The target is an HPt (histidine phosphotransfer) domain-containing protein from Pseudomonadota. Its site is a helical surface where a hydrophobic patch borders a row of glutamates. All structures and binding outcomes here are predicted by a model, not measured experimentally.

Target sequence: MYCVEELEQQPLIDSDQWGRLQSELGLEMLREFSLEFFEETREIWMVPNFNPFSFEEKAFKSMAHRSAGAAGTIGFKKLRYAFLCLEHTTVSDHTARALELMNTTFNETQQWVETTTQS

Starting nanobody, numbered sequentially rather than by an antibody scheme: EVQLVESGGGVVQPGGSLRLSCAASGFTISDYRMYWYRQAAGIERELIASISTKGRTNYVDSVKGRFTISRDNSENTMYLQMNSLRAEDTGLYYCAASDGIGPVFNIEDIDYWGQGTLVTVSS

Predicted starting complex, target first:
Amino acid sequence: MYCVEELEQQPLIDSDQWGRLQSELGLEMLREFSLEFFEETREIWMVPNFNPFSFEEKAFKSMAHRSAGAAGTIGFKKLRYAFLCLEHTTVSDHTARALELMNTTFNETQQWVETTTQS
Amino acid sequence: EVQLVESGGGVVQPGGSLRLSCAASGFTISDYRMYWYRQAAGIERELIASISTKGRTNYVDSVKGRFTISRDNSENTMYLQMNSLRAEDTGLYYCAASDGIGPVFNIEDIDYWGQGTLVTVSS
Repeated sequence: MYCVEELEQQPLIDSDQWGRLQSELGLEMLREFSLEFFEETREIWMVPNFNPFSFEEKAFKSMAHRSAGAAGTIGFKKLRYAFLCLEHTTVSDHTARALELMNTTFNETQQWVETTTQS
Repeated sequence: EVQLVESGGGVVQPGGSLRLSCAASGFTISDYRMYWYRQAAGIERELIASISTKGRTNYVDSVKGRFTISRDNSENTMYLQMNSLRAEDTGLYYCAASDGIGPVFNIEDIDYWGQGTLVTVSS
């Protein structure tokens, strides 16, 4: 069971996966694909008036599951964990906290990518 | 029934150009990230270009500046314009589609594949 209390123990990046992708794709393509991931993820999770309680539970869990898979594929390890926490939370006050932590982790991950790939 | 059909392959001399088409049926490409993959003999299928639902394009270094991926959602068709062709561009060209968040990197995560169109660049 994924626990929001363990999220802070997760490394931000899976260094082995990121390094492999950088070697295979080059830094510029990896940057562009990362930016596409952030844009598309923001469109799902960070829309105006986002309400997690307006979703059917199965649909919400599916959204979180797919987002976790996508994050993991790129090597965004902490963000993947944050989405898994959302997938396994109930639609309750715990969901609101998990969303806040996911938003924070998302912003940290994007900042890391922009800093790491811009020079 | 979902189907992707590539066309436009053929034989061309180095420096020449080809335009590949990928016509989709059974689904609407506007909701899908679209890709071109290439497979040379004895090599695994490799990603060469992608185009997002919003038209953002990406290319591997070996084709950047020479190839242009595009989509025409009203015709439900994707294209690859290939210019300045080289012998190493020879291979079977596949179109592909995924509806997930962000690009996929494993061919097993692709939702739909075409059957391929052959491009031969002979010197």

The binder's Arg33, in CDR1, and Lys54 and Arg56, in CDR2, pair with the glutamates, while Ile101, Pro103 and Phe105 of CDR3 cover the hydrophobic patch. This nanobody is the first working design.

In round 1, the binder carrying glutamine in place of Arg33, histidine in place of Arg56 and alanine in place of Tyr59 is predicted to underperform the working design by far. The model cannot place it reliably. The arginines form salt bridges with target Glu32, Glu36, Glu39 and Glu40, so lost positive charge is a plausible cause.

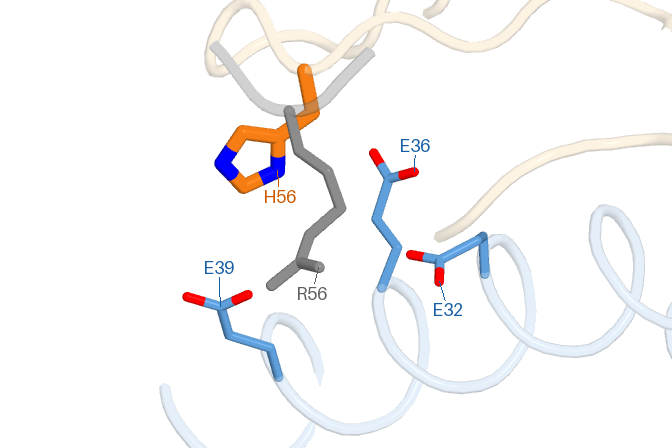
Histidine (orange) in place of binder Arg56 (gray), near target Glu32, Glu36 and Glu39 (blue). Only one of the repeated predictions is pictured each time, with dashes for its possible hydrogen bonds; a bond that most other predictions lack is treated as absent in the text.

For round 2, with valine in place of Ser50, lysine in place of Asn58 and methionine in place of Ile101, the model expects binding to fall. The pose is uncertain. Binder Asn58 ordinarily rests against target Met29 and Phe33, nonpolar neighbors that may suit lysine poorly.

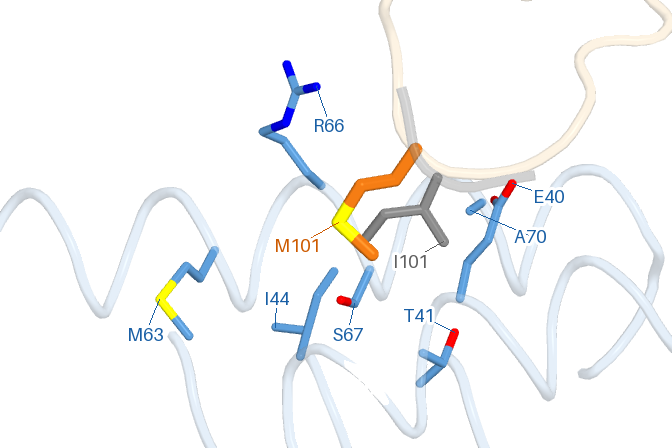
Methionine in place of binder Ile101, near target Thr41, Ile44 and Ala70.

For the round 3 variant, with tryptophan in place of Asn58, threonine in place of Ile101 and leucine in place of Phe105, predicted binding deteriorates sharply. No dependable pose emerges. All three original residues meet the hydrophobic patch, so changes in size and polarity may spoil the fit.

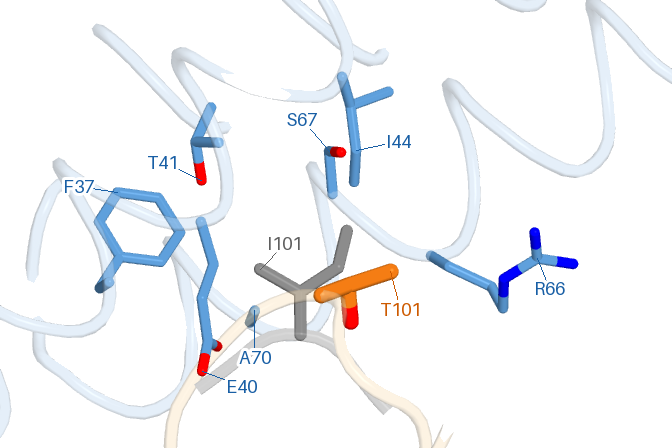
Threonine in place of binder Ile101, near target Phe37, Ile44 and Ala70.

In round 4, the binder carrying serine in place of Asp99 is predicted to outperform the working design. Neither residue contacts the target steadily from this CDR3 position, though removing a negative charge may help near an acidic surface. Ser99 is carried forward.

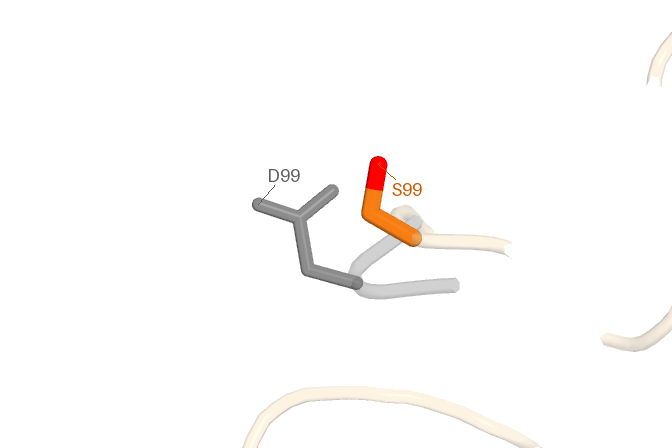
Serine in place of binder Asp99, with no target residue close enough to draw.

For round 5, with lysine in place of Arg33, threonine in place of Gly100 and valine in place of Ile101, the model expects binding to fall steeply. Without a reliable pose, the cause is unclear. Binder Gly100 only grazes target Glu40, but replacing it may restrict the loop's backbone.

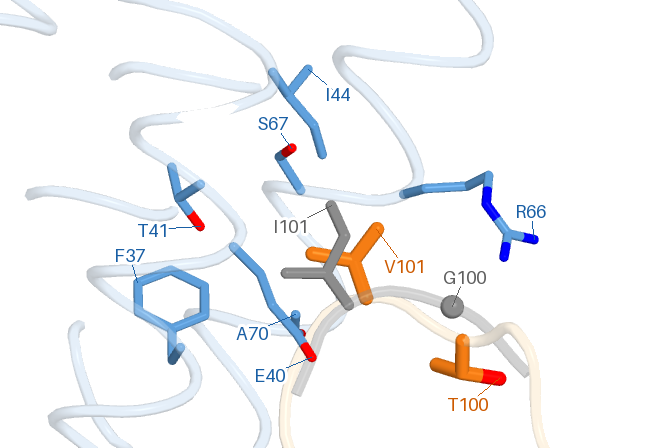
Valine and threonine in place of binder Ile101 and Gly100, near target Phe37 and Glu40.

For the round 6 variant, with asparagine in place of Arg33, aspartate in place of Asn58 and valine in place of Ile101, modelled binding deteriorates greatly. Its placement is unresolved. Losing a positive charge and adding a negative one, both beside target Glu36, may turn attraction into repulsion.

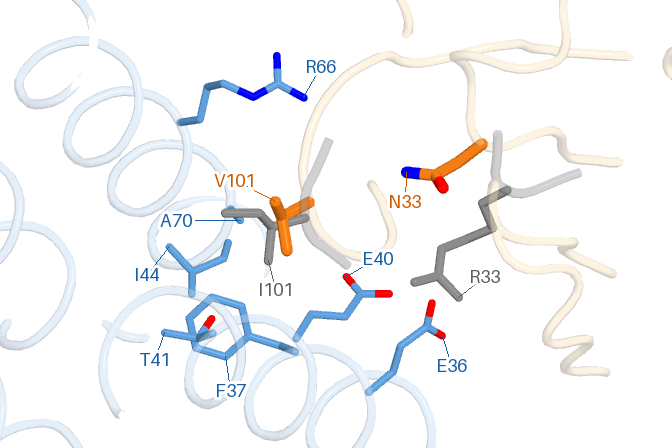
Valine and asparagine in place of binder Ile101 and Arg33, near target Glu36, Phe37 and Glu40.

In round 7, the binder carrying only threonine in place of Gly100 is predicted to underperform the working design by a wide margin. No trustworthy pose results, perhaps because this version of the loop cannot accommodate a branched residue. This substitution alone could account for round 5.

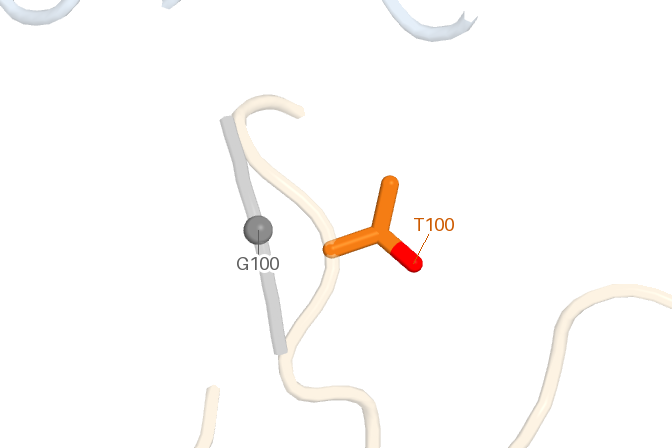
Threonine in place of binder Gly100, with no target residue close enough to draw.

For round 8, with phenylalanine in place of Ile29, valine in place of Ile101 and tryptophan in place of Asp109, the model expects binding to fall sharply. The complex is poorly defined. Of the original binder residues, only Ile101 holds steady contacts, which leaves the cause open.

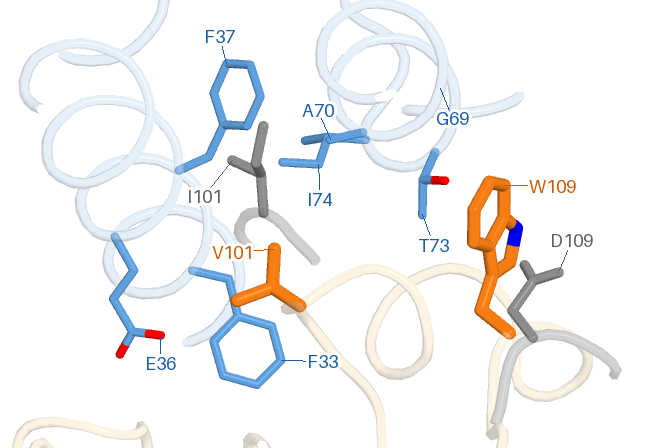
Valine and tryptophan in place of binder Ile101 and Asp109, laid onto the earlier pose near target Phe37, Gly69 and Thr73.

For the round 9 variant, with serine in place of Arg33 and alanines in place of Gly102 and Val104, predicted binding deteriorates severely. The model finds no convincing pose. Serine cannot reproduce the arginine's salt bridges to target Glu36 and Glu40, which may contribute.

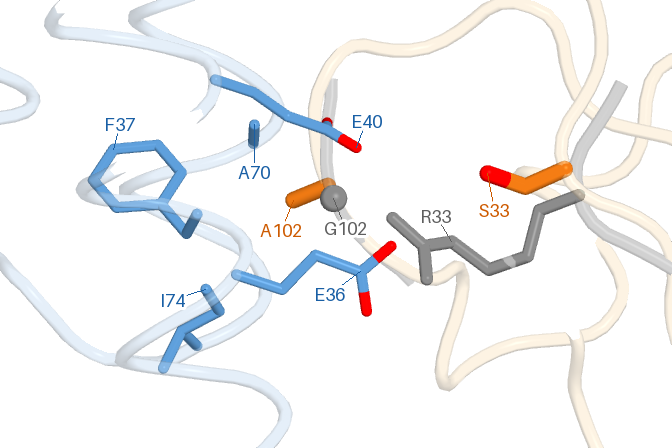
Alanine and serine in place of binder Gly102 and Arg33, near target Glu36, Phe37 and Glu40.

In round 10, the binder carrying isoleucine in place of Pro103, methionine in place of Phe105 and tryptophan in place of Asn106 is predicted to fall far short of the working design. Its contacts cannot be assigned. One possible cost is the aromatic ring that lies against target Leu21, Leu25, Phe33 and Ile74.

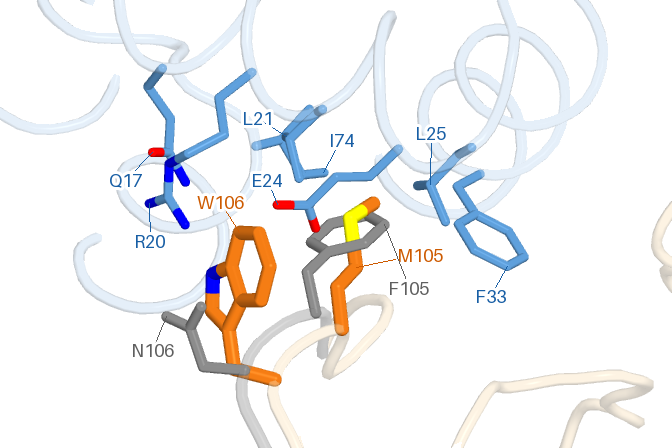
Methionine and tryptophan in place of binder Phe105 and Asn106, near target Arg20, Leu21 and Leu25.

For round 11, with aspartate in place of Ser99, alanine in place of Pro103 and serine in place of Asn106, the model expects binding to hold. Binder position 103 loses its contact with target Phe33, and position 106 its faint one with target Arg20, suggesting that neither is essential. The working design keeps its sequence.

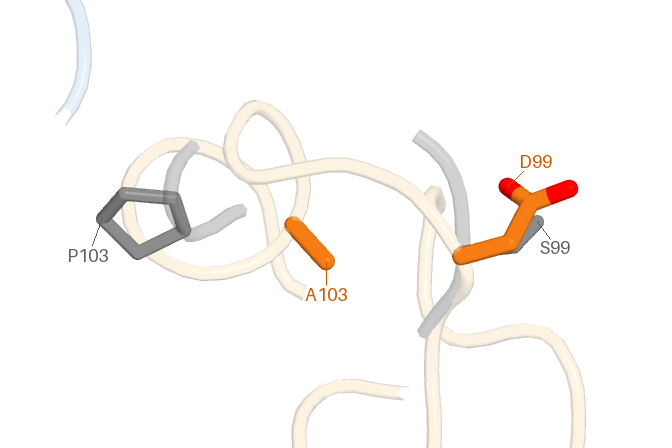
Alanine and aspartate in place of binder Pro103 and Ser99, with the old binder laid onto the new pose.

For the round 12 variant, with only tryptophan in place of Asp109, computed binding deteriorates greatly. The new CDR3 ring reaches target Gly69 and Thr73, but binder Asn58, Lys64 and Ile101 lose contact with target Met29, Glu28 and Ile44, respectively. With this loop, seating the ring seems to disturb the wider interface.

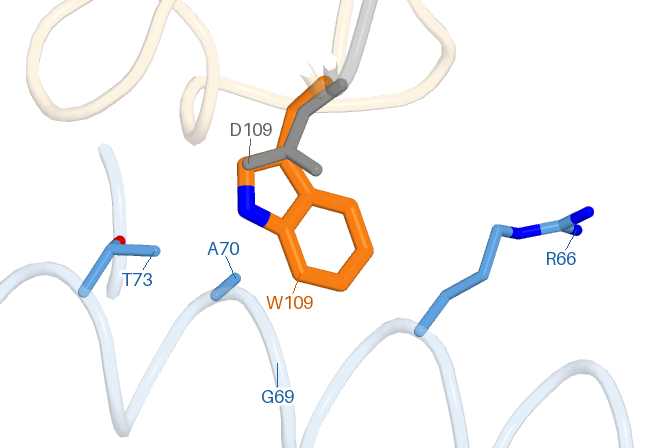
Tryptophan in place of binder Asp109, near target Gly69 and Thr73, with the old binder laid onto the new pose.

In round 13, the binder carrying threonine in place of Gly100, alanine in place of Gly102 and tryptophan in place of Asp109 is predicted to outperform the working design by far. The pose shifts. Binder position 102 trades a backbone hydrogen bond to target Glu40 for packing against Ala70 and Thr73, while the tryptophan covers target Gly69 and Thr73. The threonine makes only glancing contacts, and binder Lys54 loses its salt bridges.

Thr100 and Trp109 are each strongly unfavorable alone, so the substitutions appear to cooperate, perhaps by reshaping the loop so that the ring can lie over the flat surface a glycine offers. All three are carried forward.

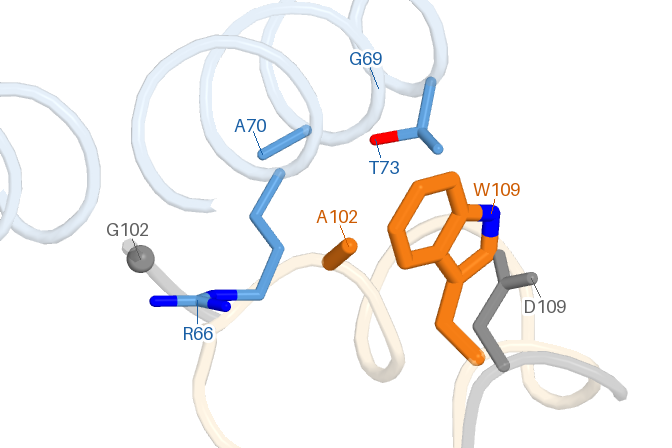
Alanine and tryptophan in place of binder Gly102 and Asp109, near target Gly69, Ala70 and Thr73, with the old binder laid onto the new pose.

For round 14, with lysine in place of Arg33, valine in place of Ile101 and glycine in place of Pro103, the model expects binding to rise. The lysine preserves the salt bridges to target Glu36 and Glu40, the valine preserves the packing against target Phe33 and Phe37, and the glycine, like the proline, has no steady contact. Binder Lys54 regains its bridges to target Glu39 and Glu43, which may help, although binder Arg56 loses one to Glu36. No substitution can be credited alone, and all three are kept.

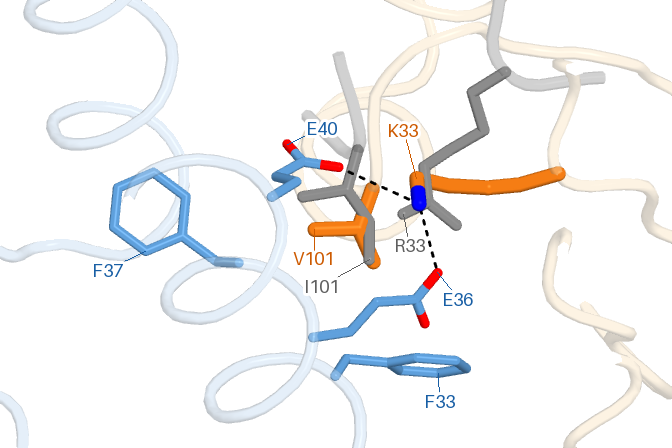
Valine and lysine in place of binder Ile101 and Arg33, near target Phe33, Glu36, Phe37 and Glu40.

For the round 15 variant, with glycine in place of Phe105, predicted binding deteriorates. The ring's packing against target Leu21, Leu25, Leu30, Phe33, Thr73 and Ile74 gives way to a backbone hydrogen bond with target Arg20, probably a poor exchange for buried hydrophobic surface.

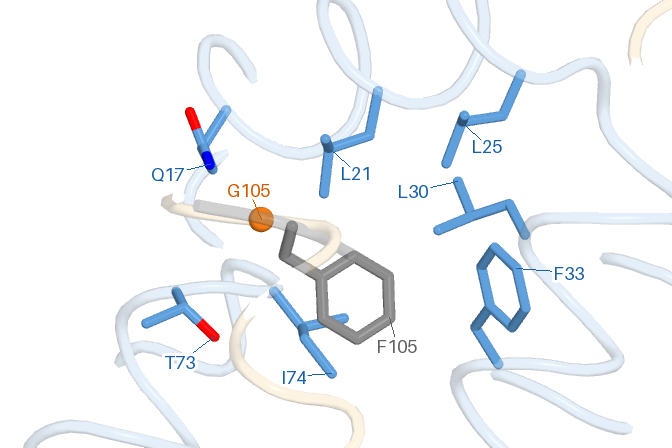
Glycine in place of binder Phe105, near target Leu21, Leu25, Phe33 and Ile74.

In round 16, the binder carrying aspartate in place of Thr100 is predicted to underperform the working design. The threonine by now forms a hydrogen bond with target Glu40, whereas aspartate scarcely meets that residue and is likely repelled by its charge.

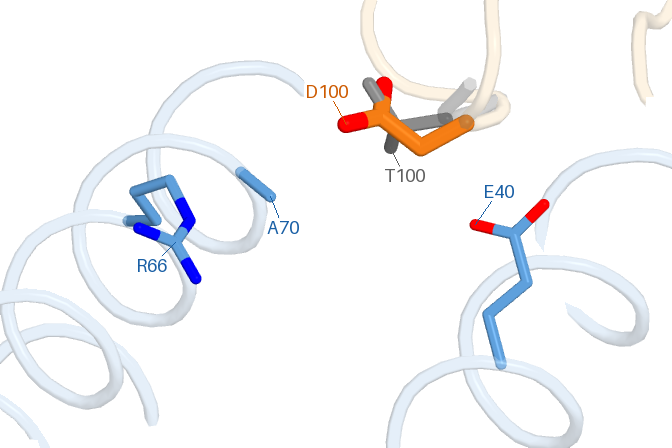
Aspartate in place of binder Thr100, near target Glu40, Arg66 and Ala70.

The best design overall combines the substitutions of rounds 4, 13 and 14 and is predicted to bind far better than the start.

Final sequence: EVQLVESGGGVVQPGGSLRLSCAASGFTISDYKMYWYRQAAGIERELIASISTKGRTNYVDSVKGRFTISRDNSENTMYLQMNSLRAEDTGLYYCAASSTVAGVFNIEWIDYWGQGTLVTVSS

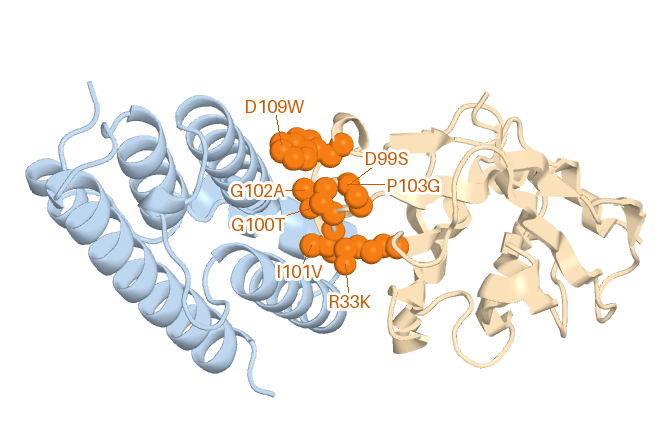
The final complex, with the target pale blue, the binder pale orange and the side chains that differ from the start as orange spheres.

The predictions favor a binder that meets the target's glutamates with positive side chains at positions 33, 54, 56 and 64. For the hydrophobic patch, they favor a large nonpolar residue such as phenylalanine at binder position 105 and a branched aliphatic one at 101, supported by framework Leu47 and Val60. Binder Thr100, Ala102 and Trp109 are favored as a set, supplying a hydrogen bond to target Glu40 and packing across target Gly69, Ala70 and Thr73.

The predictions disfavor introducing Thr100 or Trp109 alone, removing the side chain at binder position 105 and placing aspartate at 100. At position 99, serine is preferred to aspartate when nothing else changes. Neutral residues at position 33 also look best avoided, although they appear only alongside other substitutions.